# Fitting an antibody to the loops of GrlR

How does an antibody grip a surface made largely of loops? At this site on GrlR, a type III secretion system negative regulator from an Acidobacteriota bacterium, glycines and prolines lie beside histidines, an aspartate and a lysine. Small nonpolar surfaces, exposed backbone and charged groups all have to be accommodated at once. Every structure and binding outcome here came from computation, not experiment.

The target: MIDGLWIVQYHGPAGVGGGVVVFTKGQVLGGDSGFAYVGSYEQKGDVLKARVTATQFDPNIPSVLGVPGNHDLLIEEKVTNDTIDGTGALATHPDTKIVVRLTRHHKL

The starting antibody Fv: VH: QVQLQQSGPELVRPGASVKISCKASGYNVILRGINWVKQRPGQGLEWIGWIIFFDDETKYNEKFKGKATLTVDKSSSTAFMQLSSLTSEDSAVYFCATRELDALKYWGQGTTVTVSS VL: DIVMTQAAFSNPVTLGTSASISCRSSKSLLNSDGNTYLYWYLQRPGQSPQLLIYRVSNRASGVPDRFSGSGSGTDFALRISRVEAEDVGVYYCGQSSKYSFTFGTGTKLELK

Binder residues are marked HC (heavy chain) or LC (light chain) and numbered sequentially along each chain, not by an antibody scheme. Unmarked residues belong to the target. Each mutant was built from and compared with the reference, the best design up to that point.

## 1. HC R99N

Under HC R99N, the predicted interface became far weaker. In CDR-H3, the arginine had rested against target H93 and D95 and formed a salt bridge with D95. Asparagine is shorter and uncharged, so losing that ion pair was a likely cause. The mutant could not be placed reliably on the target, however, which left its contacts unknown.

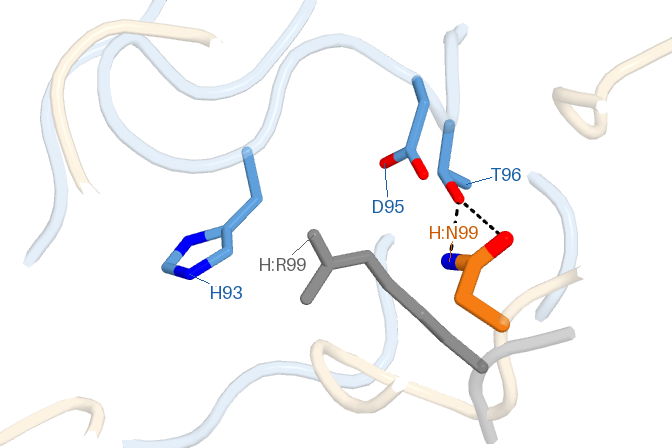
HC R99N near target H93, D95 and T96, with the old side chain in gray, the new one in orange and target residues in blue. Each close-up shows one of several predicted models, with close polar atoms joined by dashes; the text goes by what most predictions agree on, which may be fewer bonds.

## 2. LC N35Y

Carrying LC N35Y, the binder improved in predicted binding and became the new reference. The CDR-L1 asparagine had made no consistent contact, whereas tyrosine just reached target G69 and N70. Its longer, hydroxyl-tipped side chain probably helped by spanning the gap to this loop.

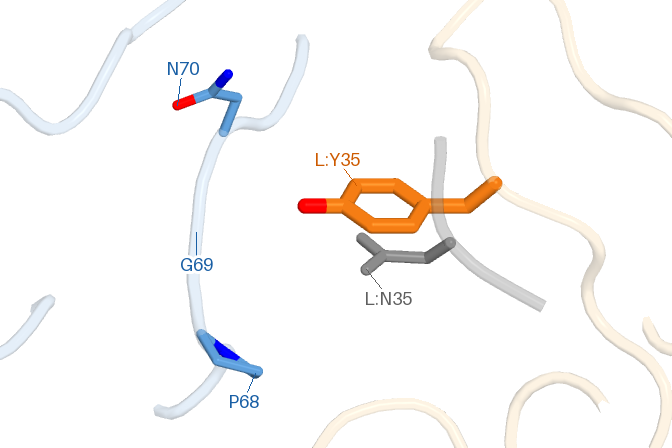
LC N35Y beside target P68, G69 and N70.

## 3. HC I52S

The HC I52S mutant was classed as reducing predicted affinity. Isoleucine in CDR-H2 had lain against target D95 and K97, but serine only grazed K97, and nearby HC F54 lost its contact with V99. The smaller side chain may have left this patch too loosely filled.

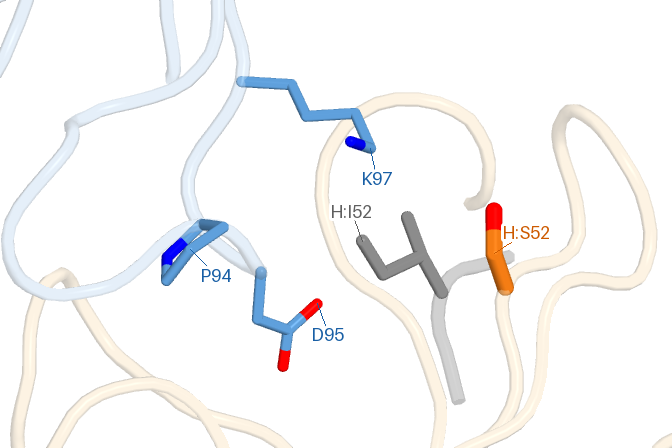
HC I52S beside target P94, D95 and K97.

## 4. HC L31F

Built from the reference, the HC L31F variant was predicted to be the weaker binder. The CDR-H1 leucine had nestled against target H11, G12, P13 and K97, with a hydrogen bond between its backbone and that of K97. Phenylalanine kept all of this and added V99, so the contacts did not explain the decline. Perhaps the rigid ring fitted less comfortably.

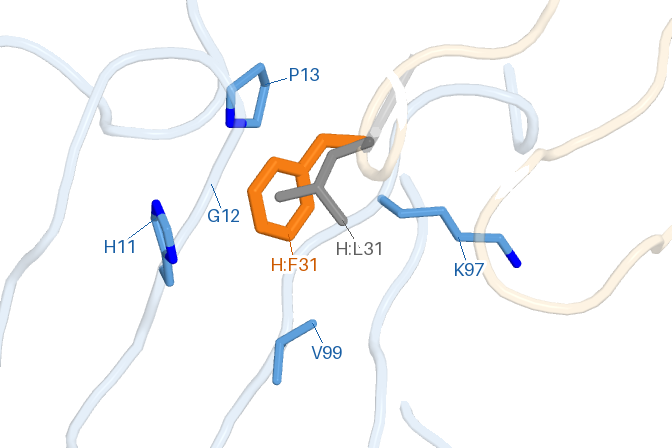
HC L31F among target H11, G12, P13, K97 and V99.

## 5. HC D102T

With HC D102T, the modelled interface grew stronger, and the replacement was carried forward. Both aspartate and threonine sat against target H93 from this CDR-H3 position. Elsewhere, HC Y27 gained contacts with P13, A14 and G15. A neutral side chain may have been cheaper to shield from water than a carboxylate, though the local contacts could not settle the reason.

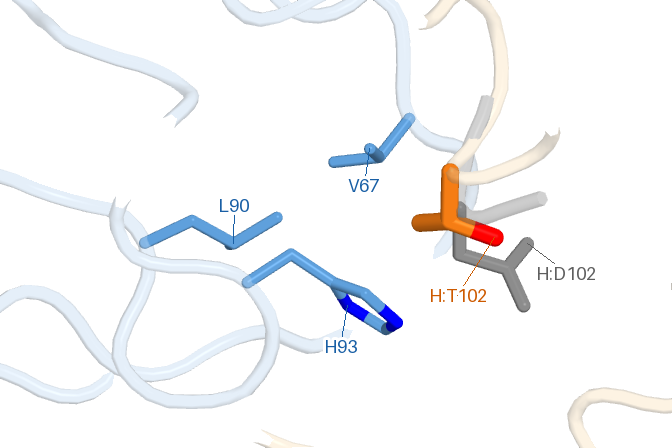
HC D102T near target V67, L90 and H93.

## 6. LC S96G

LC S96G left predicted binding about unchanged, so the reference stayed. The CDR-L3 serine had hydrogen-bonded to target H93, and glycine did so through its backbone, which may have made the hydroxyl dispensable. LC K98 lost contact with P94, while HC T102 reached V67, LC Y54 reached P68 and LC S97 reached T92.

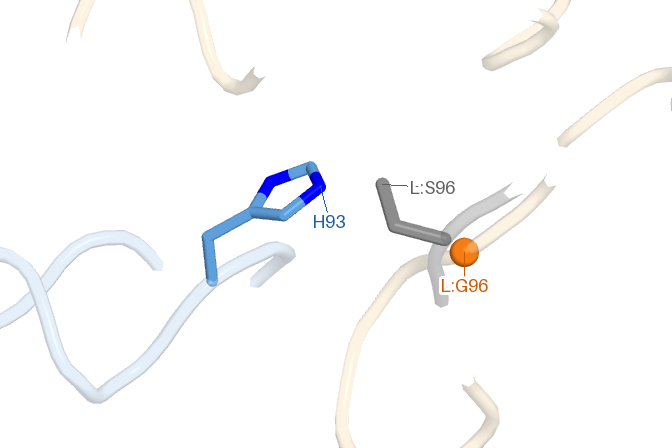
LC S96G beside target H93.

## 7. HC L31R

The prediction for HC L31R was reduced affinity. Leucine's packing against target G12, P13 and K97 disappeared, as did the backbone hydrogen bond to K97. Arginine contacted only V99. A positive charge probably sat poorly near the lysine, and with phenylalanine also unfavorable, the spot seemed to suit leucine's size as well as its nonpolar character.

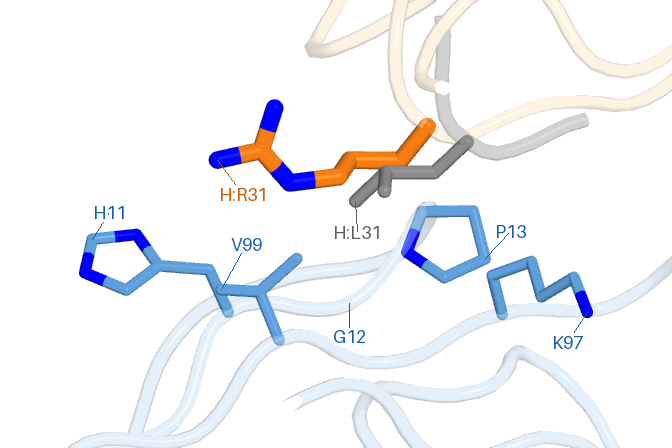
HC L31R among target H11, G12, P13, K97 and V99.

## 8. HC N28G

The HC N28G variant came out as the stronger predicted binder and took over as the reference. Asparagine in CDR-H1 had hydrogen-bonded to the backbone of target G12 and leaned on P13. Glycine merely brushed P13, while LC Y54 picked up a contact with P68. Fewer local contacts hardly explained a gain, but glycine's backbone freedom may have let the loop settle more easily.

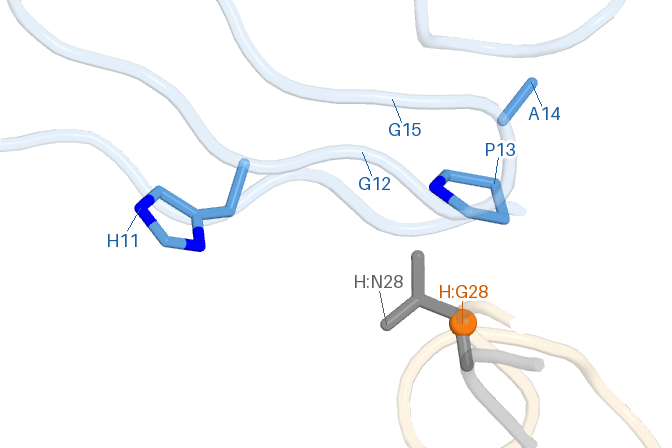
HC N28G alongside target H11, G12, P13, A14 and G15.

## 9. HC E100N

Under HC E100N, the predicted interface was neither stronger nor weaker, and the replacement was not kept. Glutamate and asparagine each made only glancing contact with target G66. This CDR-H3 charge had no partner on the target, which probably explained why removing it mattered so little.

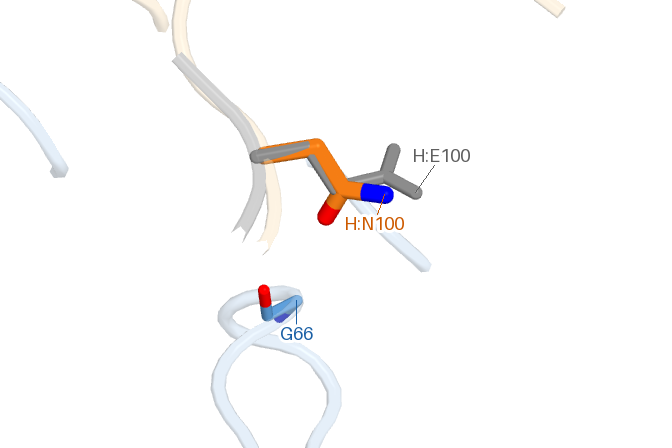
HC E100N near target G66.

## 10. HC Y27A

Carrying HC Y27A, the binder was essentially unchanged in predicted binding, and tyrosine stayed. The CDR-H1 ring had covered target P13, A14 and G15. Alanine scarcely reached P13, although HC L31 gained a contact with H11. Either that compensated or the ring had contributed little, which cast doubt on its role in the gain from HC D102T.

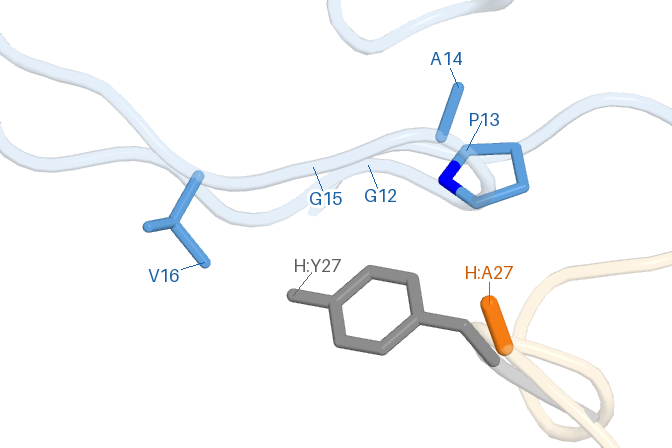
HC Y27A alongside target G12, P13, A14, G15 and V16.

## 11. HC L101H

HC L101H was classed as neutral for predicted affinity and was set aside. Like leucine, histidine at this CDR-H3 position lay against target P68 and formed a hydrogen bond between its backbone and that of G66. It added a side-chain bond to the G66 backbone, but HC R99 lost contact with H93, and LC Y54 with P68. These changes may have cancelled out.

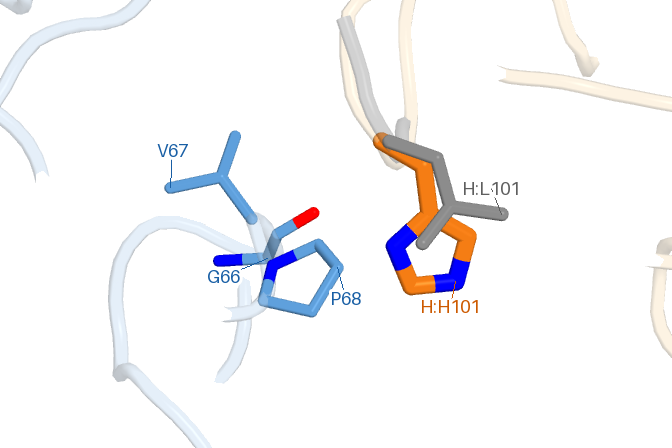
HC L101H beside target G66, V67 and P68.

## 12. LC S96D

The LC S96D variant was predicted to bind about as well as the reference, which remained in place. Aspartate preserved serine's hydrogen bond to target H93. As with glycine here, HC T102 gained V67 and LC K98 lost P94. The position appeared to tolerate different small residues able to bond to the histidine.

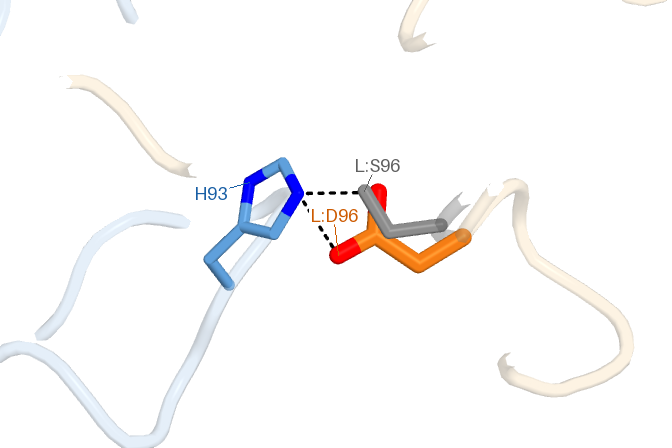
LC S96D beside target H93.

## 13. HC I52W

With HC I52W, the modelled interface became much weaker. Tryptophan kept isoleucine's contact with target K97 but traded D95 for T87 and V99. HC L31 lost its packing against P13 and K97, along with its backbone hydrogen bond to K97. New contacts from HC L31 to H11, HC W50 to K97 and LC D33 to T92 did not make up the loss. The bulky indole probably pushed CDR-H1 out of position.

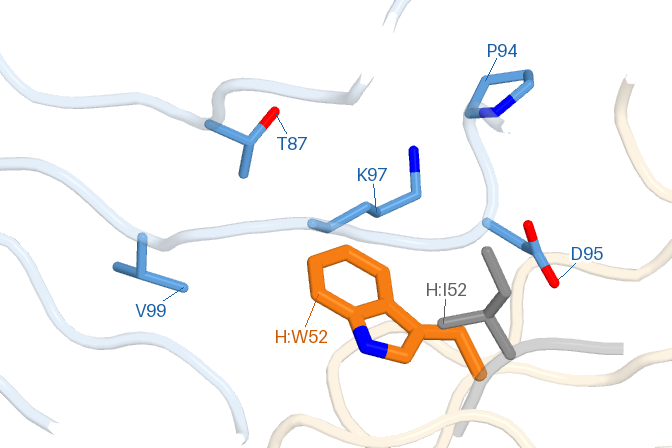
HC I52W among target T87, P94, D95, K97 and V99.

## 14. LC S96Y

LC S96Y impaired predicted binding relative to the reference. Tyrosine pressed against target H93 without serine's hydrogen bond, and HC D55 gained a salt bridge to K97. HC T102 again gained V67 and LC K98 lost P94, but both shifts had also accompanied the neutral replacements here. The missing hydrogen bond or the ring's bulk was therefore the likelier cause.

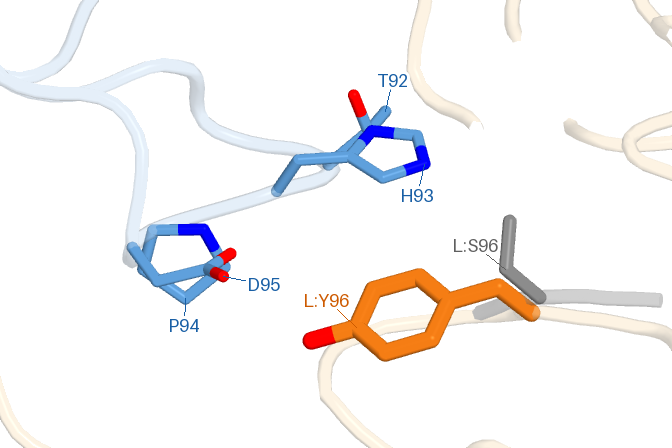
LC S96Y near target T92, H93, P94 and D95.

## 15. HC G33S

HC G33S fell in the neutral class for predicted affinity and was not adopted. The CDR-H1 glycine had made a backbone hydrogen bond to the backbone of target D95. Serine instead bonded to and packed against the D95 side chain, and HC T102 reached V67. Meanwhile, HC N35 lost its hydrogen bond to D95, HC W50 its contact with P94, and HC R99 its contact with H93. Serine seemed to exchange one set of interactions for another.

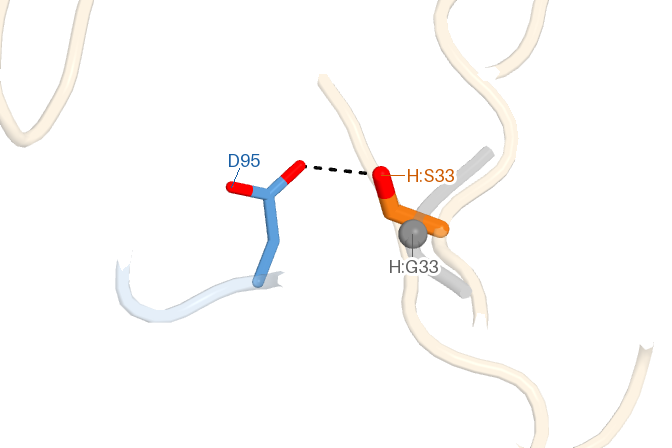
HC G33S beside target D95.

## 16. HC I52S

Built this time from the updated reference, the HC I52S variant was predicted to be neither stronger nor weaker, and isoleucine stayed. Serine again gave up target D95 and only grazed K97, and LC Y54 lost P68. Unlike in mutant 3, HC F54 kept V99 and HC D55 formed a salt bridge with K97, which may have offset the lost packing. The cost of a replacement apparently depended on the design around it.

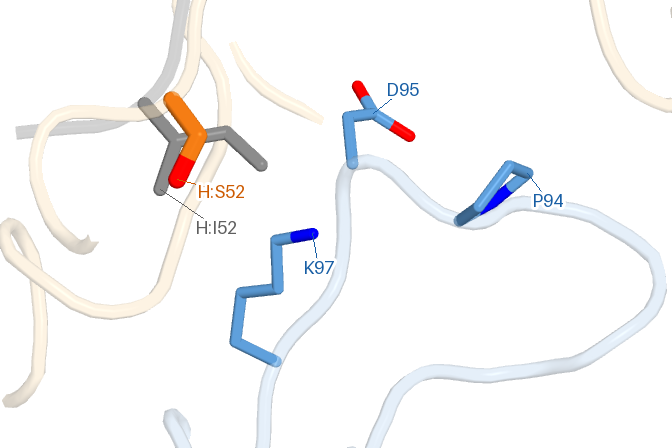
HC I52S in the updated reference, beside target P94, D95 and K97.

## 17. LC R55P

Under LC R55P, the predicted interface weakened. The CDR-L2 arginine had rested on target P68, whereas proline made no lasting contact, and neighboring LC Y54 also lost P68. Gains from HC D55 (a salt bridge to K97) and LC Y37 (packing on T92) were not enough. Proline lacks arginine's reach and may also have distorted the loop.

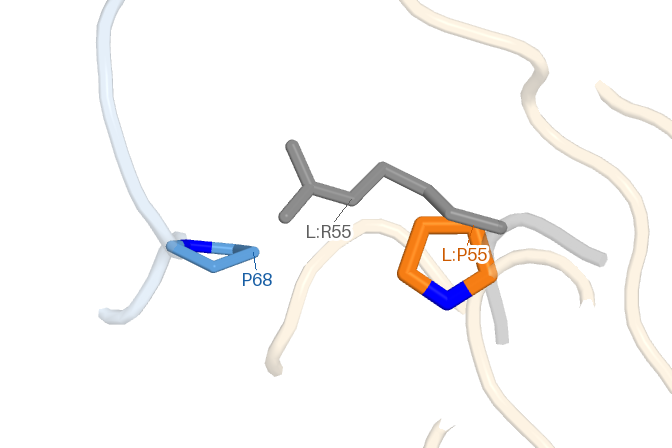
LC R55P near target P68.

## What the target wanted

The best design combined LC N35Y, HC D102T and HC N28G. It ranked far above the start in predicted binding, and its interface was modelled with confidence.

The final sequence: VH: QVQLQQSGPELVRPGASVKISCKASGYGVILRGINWVKQRPGQGLEWIGWIIFFDDETKYNEKFKGKATLTVDKSSSTAFMQLSSLTSEDSAVYFCATRELTALKYWGQGTTVTVSS VL: DIVMTQAAFSNPVTLGTSASISCRSSKSLLNSDGYTYLYWYLQRPGQSPQLLIYRVSNRASGVPDRFSGSGSGTDFALRISRVEAEDVGVYYCGQSSKYSFTFGTGTKLELK

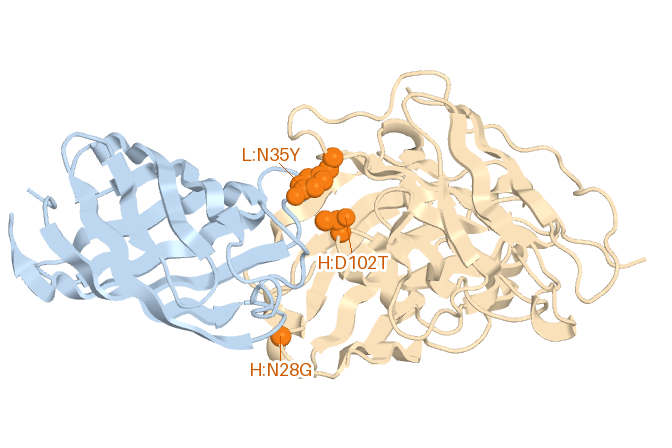
The final complex, with the target in pale blue, the binder in pale orange and side chains that differ from the start as orange spheres.

The predictions favored a firm hold on the target's H93 to K97 stretch. That meant a long, positive side chain at HC R99 for D95, a leucine at HC L31 against G12, P13 and K97, and a medium-sized nonpolar residue at HC I52, where serine was at best neutral. At H93, they favored neutral HC T102 over aspartate, and a small hydrogen-bonding residue at LC position 96. HC N35, HC W50, HC F54 and HC E57 also contacted the target, but were never varied.

At the edges, the predictions favored reach from LC Y35, which hydrogen-bonded to the N70 backbone in the final model, and from LC R55 onto P68, along with glycine at HC position 28. HC positions 27, 33, 100 and 101 each tolerated the one replacement tried. The changes to avoid were removing the arginine facing D95, putting a positive charge at HC position 31 or proline at LC position 55, and placing large rings at HC positions 31 and 52 or LC position 96, even where they added contacts.